Side-chain substitutions in a minibinder against a C1orf74 homolog

How can a small protein cover hydrophobic side chains and still satisfy the polar groups around them? That is the problem posed by this site on the chromosome 5 C1orf74 homolog from Percomorphaceae, where nonpolar helix residues lie near an accessible strand and several polar loops. The structures and outcomes described here come from a computed model, so they are plausible predictions that no experiment has checked.

Target sequence: MTSTQELFVSAARRFLCACRKSLSVSQSVALAAQVTAVDLGLKPALLYDSNAACTGQLHEYIRSLQSIQLLSESLLTLDLNGNSLIVNVDTVKSNFRHIVQGNSVAVVNICHILEKPIILSPKRKELQSVVEELIRLLGAPEAGEPLYVGDKCEQWNLCTVFGLLLGYPVTYWFDQTESFENCLSMTPLEVISASVTWRPGSTDHRCCLYSFSVPAVLHEETQPTVGQWKLHLQERFDQQHLLQDLSISQSIVTLPSVCL

Starting binder, 92 residues: MSGVTVESFFGHFGGVQVEYDEEKNTLTIKATDDVVDLKSIKTVEDLEKAMEEVKKNYKGPMVQIRFTFPDDGSEYLVHIEPGKLVIEKVKS

The two are predicted to dock like this:
Amino acid sequence: MTSTQELFVSAARRFLCACRKSLSVSQSVALAAQVTAVDLGLKPALLYDSNAACTGQLHEYIRSLQSIQLLSESLLTLDLNGNSLIVNVDTVKSNFRHIVQGNSVAVVNICHILEKPIILSPKRKELQSVVEELIRLLGAPEAGEPLYVGDKCEQWNLCTVFGLLLGYPVTYWFDQTESFENCLSMTPLEVISASVTWRPGSTDHRCCLYSFSVPAVLHEETQPTVGQWKLHLQERFDQQHLLQDLSISQSIVTLPSVCL
Amino acid sequence: MSGVTVESFFGHFGGVQVEYDEEKNTLTIKATDDVVDLKSIKTVEDLEKAMEEVKKNYKGPMVQIRFTFPDDGSEYLVHIEPGKLVIEKVKS
């Protein structure tokens, strides 16, 4: 008698209370849609930002839903520099192997000293090292425990790494030891979004799975990589039936300030 | 005409992380519901105090905010993450 939506809302209420605040039903359903998309492999991970709940609470939320077989055992809770992610281990490892083997991601240098953003080589040792370490960590998870990357990530460009984990075909890099500024002020950005509809009960919920940006000046250089991402997303979407109405849209924004 | 101003934001990781209420002159960090009263911020020292209070129990995602002081046009980039606060003067 208990609907899928009720089970997700109940788990969120039980485990995801922070600072004496629970998620609303609306917030719980939005999270559940994202988690479902990760479980289906439509996106490799999500970054938890619904409230200040810690990695351990998020882990219990996921484990409770796995125990009733509402979520697969492929999902793992990951802590990266105090940020909590839910990852699909199989999808992340697959995406990362493609990064190592080819040009499935464009890394864009946005350092503040640049007149315009430029593409970095995907063969950089820094990128390859991070990707290989994450593959290694995900290859030997401790059963029933969150994965804490710990101090290993102190040397990582977290802006880049979050983009990789979220499955973005374009991710940003800048030298944060120099400045937290970037060169994107008044720089036209193509914003690419992908959305689906989730029907866990009597109402439909529209869910944005991806929203990433590409500097418009790099359109020609990034189109093959973005195109491959679109094809792979469509293929994964076609292999499941819980999520409906995939749409991919694009807009252009120009802003006085861009925060990452 | 008093206090700092906050410009529009675009976050690479899924949109806007910070809401600015122009009428109340308040800033809200969406993930944590922290609210900052911008009317009380007149100096960079006021900004530092306000942001240290936000950082104190911060358990949300990485957030960057740009503040502009209208009196002299100085701009500051504030970066907040769990256990870390950086306030950097922007050079133009």

At the start, binder F10 pairs its backbone with target C259, while binder H12 and F13 lie against largely hydrophobic residues, including target F162, Y168 and L260. The binder's later strands meet the target loop S179 to E181. Each variant is made from the incumbent, the best design so far, and compared with it.

1. Problem: Binder F13, in a loop, rests against target C159, F162 and L260. What does adding a hydroxyl with F13Y do? Solution: Predicted binding is about the same, and F13 stays. The tyrosine keeps those neighbours, reaches target G163, L166 and Y168, and hydrogen-bonds to the C159 backbone. Binder H12 also gains a backbone hydrogen bond with target Y168. The cost of burying a hydroxyl may offset these gains.

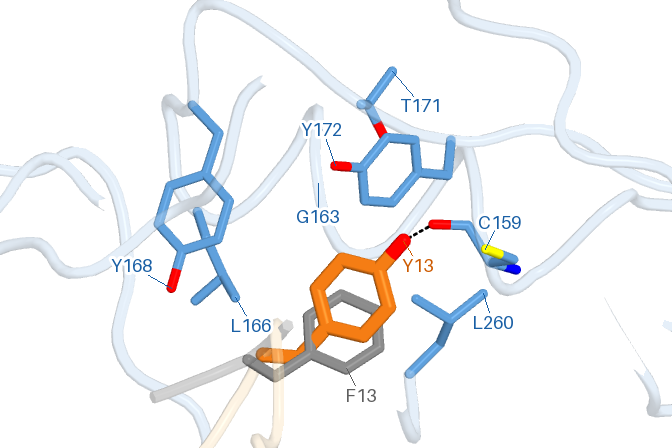
F13Y near target C159, L166 and Y168, with the old side chain gray, the new one orange and target residues blue. Throughout, dashed lines are the polar contacts of just the one model drawn; the description keeps to bonds found in a majority of the models.

2. Problem: Binder E88, on strand 7, hydrogen-bonds to target S179 and the backbone of F180. What follows when E88K reverses its charge? Solution: This variant is expected to be a far weaker binder and is dropped. The model cannot place it reliably, so its contacts are unknown. Lysine cannot accept hydrogen bonds as a carboxylate does, and nearby target E181 evidently offers too little compensation.

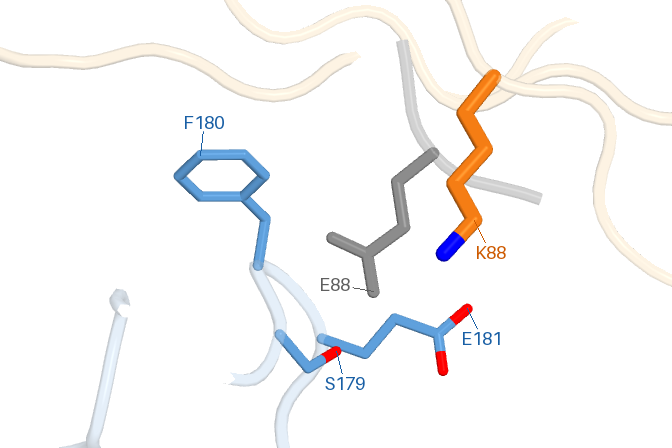
E88K beside target S179, F180 and E181.

3. Problem: Binder E81, on strand 6, hydrogen-bonds to target N81, which happens to share its number. How does the shorter, neutral amide of E81N fare? Solution: Predicted binding hardly changes, and the incumbent stands. The new asparagine only grazes target N81, while binder H12 gains a backbone hydrogen bond with target Y168. The glutamate's bond appears dispensable in this setting.

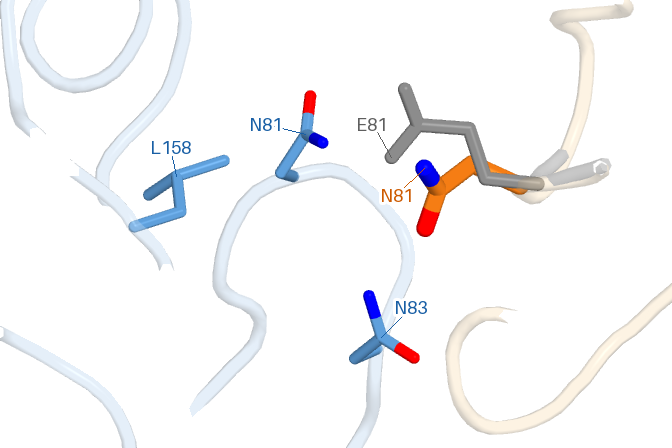
Binder E81N with target N81, N83 and L158.

4. Problem: Binder loop residue E7 leans on target P256. What comes of placing an aromatic ring there with E7F? Solution: The variant is expected to bind about as well, so E7 remains. The ring finds no lasting partner, and binder L77 loses touch with target E181. The original contact with the proline probably contributes little alone.

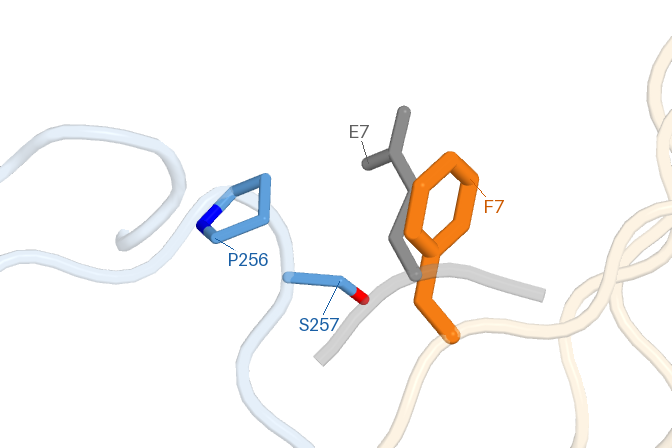
E7F alongside target P256 and S257.

5. Problem: Binder Q64, on strand 5, touches target C259 and hydrogen-bonds to the backbone of L260. What happens when Q64S shortens it? Solution: Predicted binding is stronger, and Q64S enters the incumbent. Serine merely brushes target C259 and loses the hydrogen bond, so the contacts do not explain the gain. One possibility is that a smaller residue relieves crowding at the end of the target chain.

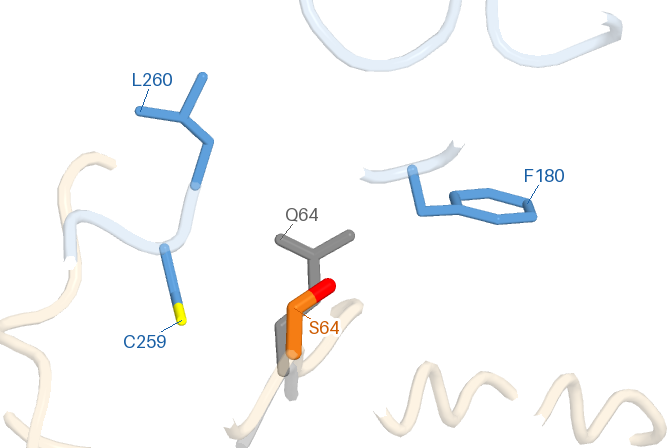
Q64S with target F180, C259 and L260.

6. Problem: Binder K84, on strand 7, scarcely reaches target F180. Does the uncharged side chain of K84M make a difference? Solution: There is no appreciable change in predicted binding, and K84 is kept. Methionine does settle against the target ring, but the added contact may be too peripheral to matter.

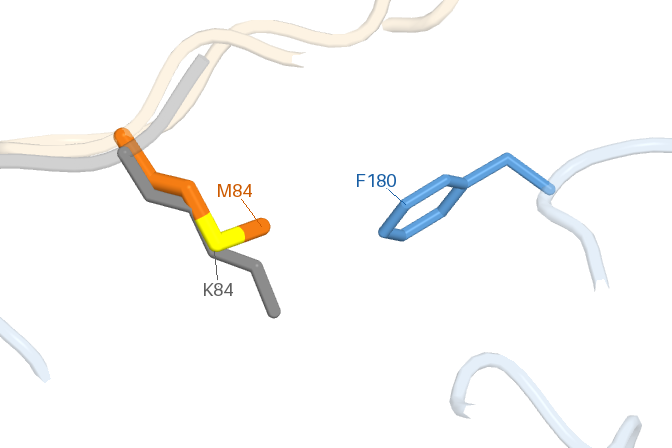
K84M next to target F180.

7. Problem: Binder loop residue H12 touches target Y168, Y172, F212 and L260, with a backbone hydrogen bond to Y168. Binder L77, on strand 6, lies against target F180 and E181. What does H12R/L77R do? Solution: Predicted binding is weaker, and neither substitution is kept. R12 bonds to the backbone of target V170 but gives up F212 and the Y168 bond. R77 forms a salt bridge with target E181 but leaves F180. Binder E7, M62 and E88 also lose packing against target P256, L158 and S179, respectively. The new polar links probably fail to repay the lost packing, though neither arginine can be blamed alone.

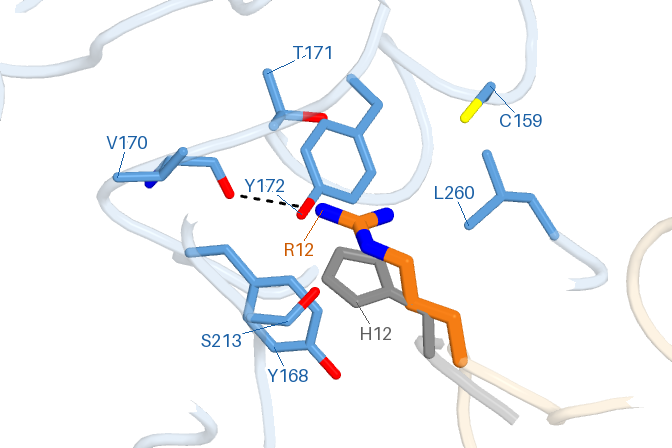
H12R among target Y168, V170, Y172 and L260.

8. Problem: Binder loop residue A31 shares a backbone hydrogen bond with target A52, and binder D33, on strand 4, forms a salt bridge with target K21. How does A31L/D33Q compare? Solution: It is expected to be a similar binder, leaving the incumbent in place. Leucine keeps the backbone bond and adds contact with target D49 and N51, while glutamine has no consistent partner. The effects may cancel, or both may be small.

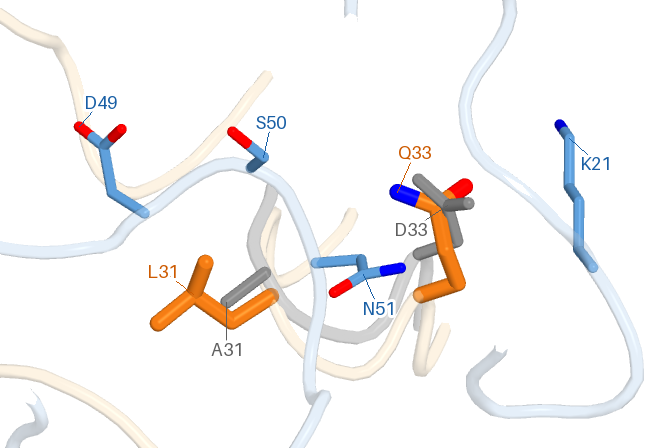
A31L/D33Q with target K21, D49 and N51.

9. Problem: Binder M62 extends from a loop to target helix residues L158 and C159. What is the effect of the shorter, branched side chain of M62V? Solution: The variant is expected to be a weaker binder, so M62 stays. Valine loses both helix contacts and only skims target Q176 and L260. Hydrophobicity alone seems insufficient here, with methionine's length and flexibility likely supplying the reach.

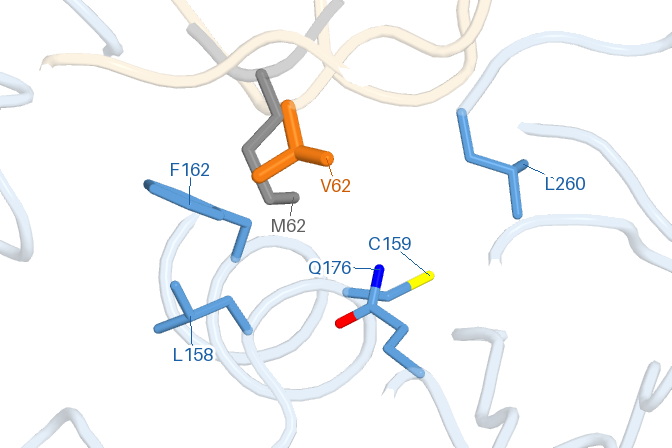
M62V near target L158, C159, Q176 and L260.

10. Problem: Binder E7 still touches target P256, and binder E81 still bonds to target N81. What happens when two substitutions already tried singly are combined as E7F/E81N? Solution: Predicted binding is weaker, and both glutamates remain. F7 now lies along target S257, V258 and C259, while the binder's asparagine hardly meets target N81. Binder H12 loses target F212 and L260, and binder F13 loses target L166. A shift in pose may be loosening that loop. The single variants lacked Q64S, so the changed background could also contribute.

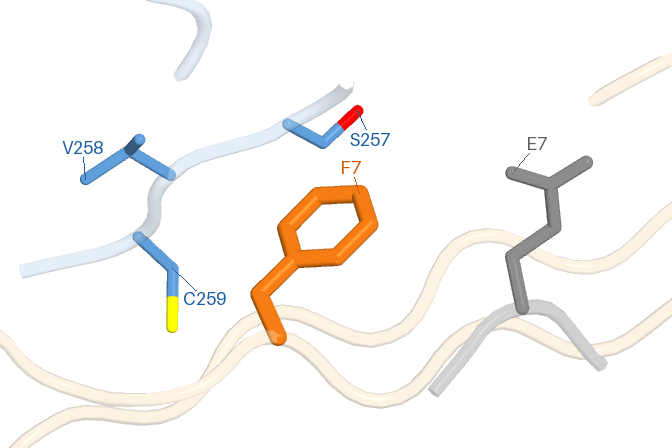
E7F by target S257, V258 and C259, with the old binder overlaid on the new pose.

11. Problem: Binder G83 sits in a loop and makes no persistent contact with the target. What does giving it a side chain with G83T do? Solution: The result is expected to be a stronger binder, and G83T joins Q64S in the incumbent. Threonine rests against target N81 and hydrogen-bonds to it. Binder K59 also gains contact with target D49 and a bond to the A53 backbone, while binder P61 meets target F162. The small polar anchor plausibly helps seat the neighbouring loop.

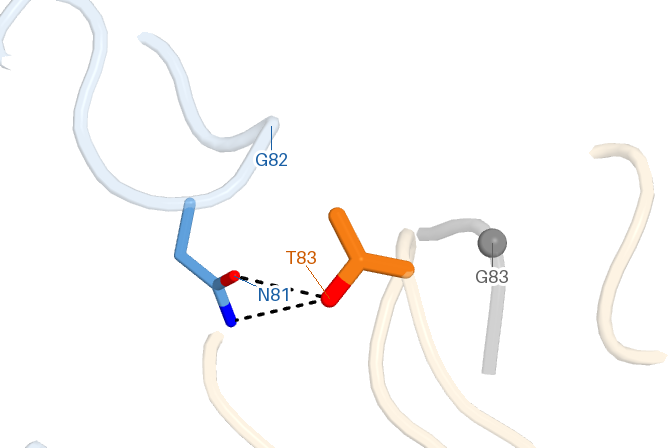
G83T beside target N81 and G82.

12. Problem: Binder F9, on strand 1, now contacts target L189, V191, S213, V253, L255 and V258, while binder F13 touches target C159, F162 and L260. How does F9W/F13S, enlarging one and shrinking the other, fare? Solution: Predicted binding is weaker, and the pair is set aside. W9 moves to target C159, S13 only just reaches target D49, and binder H12 loses target Y172. The segment seems to rearrange at the expense of both hydrophobic patches, though either substitution could be responsible.

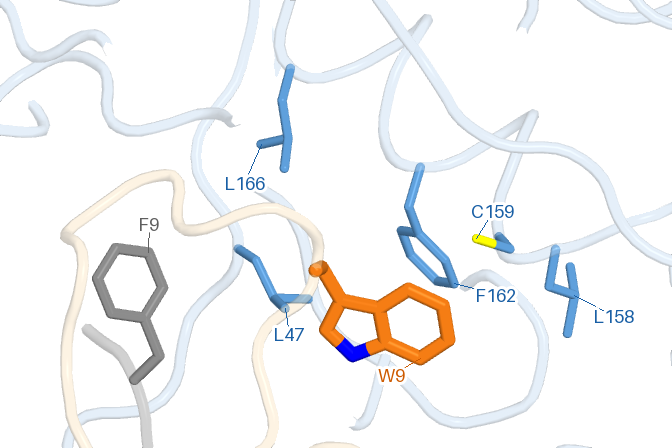
F9W near target L158, C159 and F162, with the old binder overlaid on the new pose.

13. Problem: Binder loop residue K59 touches target D49 and A52 and bonds to the A53 backbone, while binder L77 covers target F180 and E181. What results from K59T/L77H? Solution: Predicted binding is far weaker, so the incumbent holds. Threonine retains only glancing contact with target A52 and G82, whereas histidine keeps leucine's partners and hydrogen-bonds to E181. The contacts of binder A31, P61 and M62 are also reshuffled, with M62 replacing P61 against target F162. Losing the lysine's hold is a plausible cause, but the pair does not isolate it.

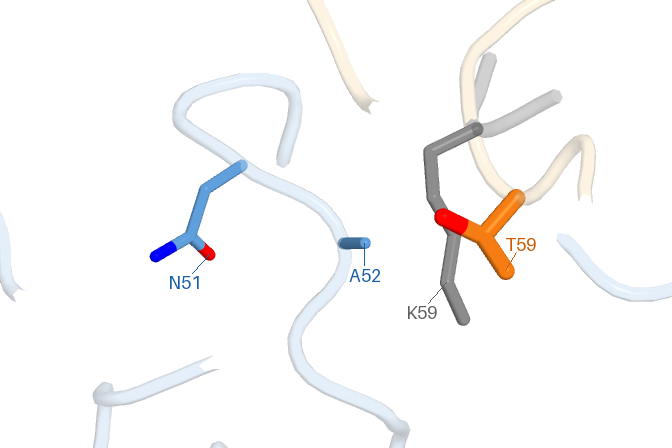
K59T by target N51 and A52, with the old binder overlaid on the new pose.

14. Problem: The ring of binder F13 meets target C159, F162 and L260. What changes when F13I makes this side chain aliphatic? Solution: Predicted binding stays about level, and F13 is retained. Isoleucine touches the same target residues, which suggests that nonpolar bulk can serve here without an aromatic ring.

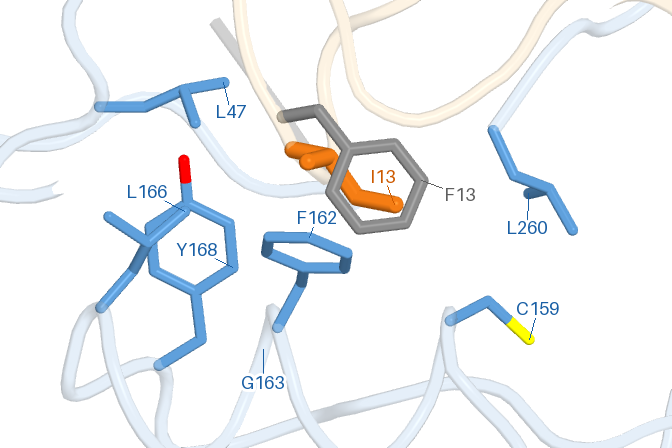
F13I among target C159, F162 and L260.

15. Problem: Binder loop residue S8 makes only faint contact with target C259, and binder F10, on strand 1, currently rests on target S211. What does S8P/F10Y do? Solution: Predicted binding is stronger, and both substitutions are carried forward. P8 lies against target P256 and pairs its backbone with S257. Y10 contacts target L189, V191, S213 and V253 and makes backbone hydrogen bonds with S257 and C259. Binder H12 trades its backbone bond with target Y168 for one with C259. Binder F9 and F13 gain target S257 and Y168, respectively, while binder V90 leaves target E181. Proline's rigidity and tyrosine's packing may together favor strand pairing, but their shares cannot be separated.

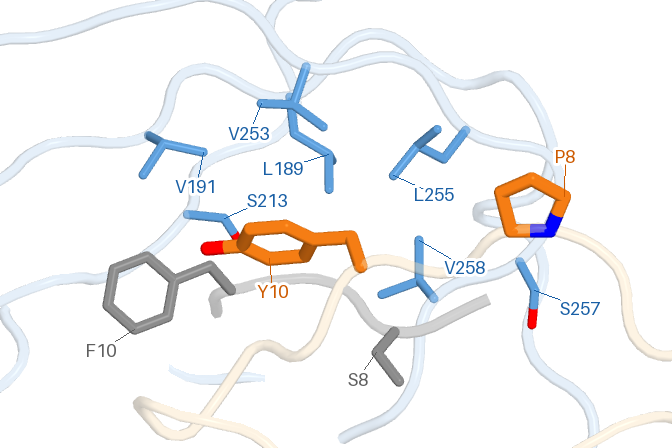
S8P/F10Y near target V191, S213, V253 and S257, with the old binder overlaid on the new pose.

16. Problem: In this incumbent, binder F13 touches target C159, F162, G163, L166, Y168 and L260. How does the smaller side chain of F13L compare? Solution: The variant is expected to bind about equally well, and F13 stays. Leucine holds only target C159, F162 and Y168, so covering this part of the patch appears to be enough.

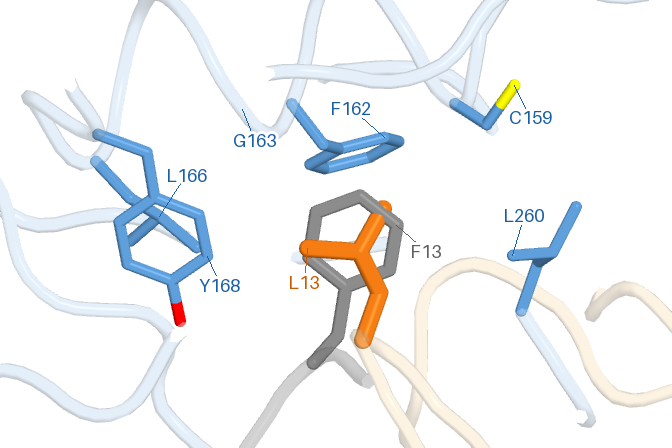
F13L with target C159, F162, L166 and Y168.

17. Problem: Binder L77 sits against target F180 and E181. What follows from the unbranched side chain of L77M? Solution: Predicted binding is essentially unchanged, and L77 is kept. Methionine touches target E181 but not F180, binder H12 loses packing against target Y168, and binder E88 loses its bond to target S179. The contacts do not explain why these losses cost so little.

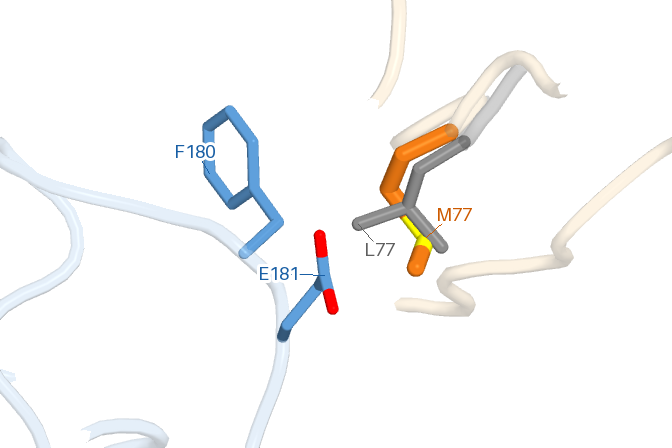
L77M beside target F180 and E181.

The best design overall carries S8P/F10Y/Q64S/G83T. It is expected to be a far stronger binder than the start, and its interface is modelled with confidence.

Final sequence: MSGVTVEPFYGHFGGVQVEYDEEKNTLTIKATDDVVDLKSIKTVEDLEKAMEEVKKNYKGPMVSIRFTFPDDGSEYLVHIEPTKLVIEKVKS

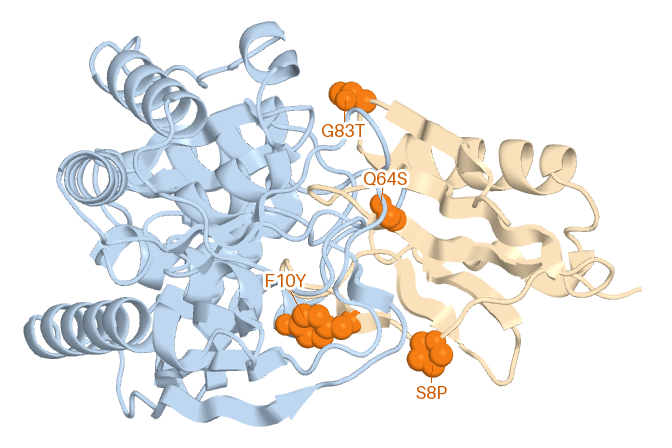
The final complex, with the target pale blue, the binder pale orange and the side chains that differ from the start as orange spheres.

What does this target want from a binder? The predictions favor backbone pairing with target S257 and C259, supplied by binder P8, Y10 and H12, with the tyrosine covering the patch around target V191. They also favor hydrophobic cover for the target helix around C159 and F162. Binder position 13 accepts phenylalanine, tyrosine, isoleucine or leucine, whereas position 62 prefers long methionine to short valine.

Around this core, the predictions favor a small serine at binder position 64, a threonine at 83 that bonds to target N81, and a glutamate at 88 facing target S179 and F180. Binder H12 and K59 seem worth keeping, although each was changed only together with position 77, where leucine and methionine perform alike.

The predictions argue against lysine at binder position 88 and against the pairs K59T/L77H, H12R/L77R, F9W/F13S and E7F/E81N. Each of these pairs gains a contact while disturbing others, so a substitution is best judged by how the whole interface responds.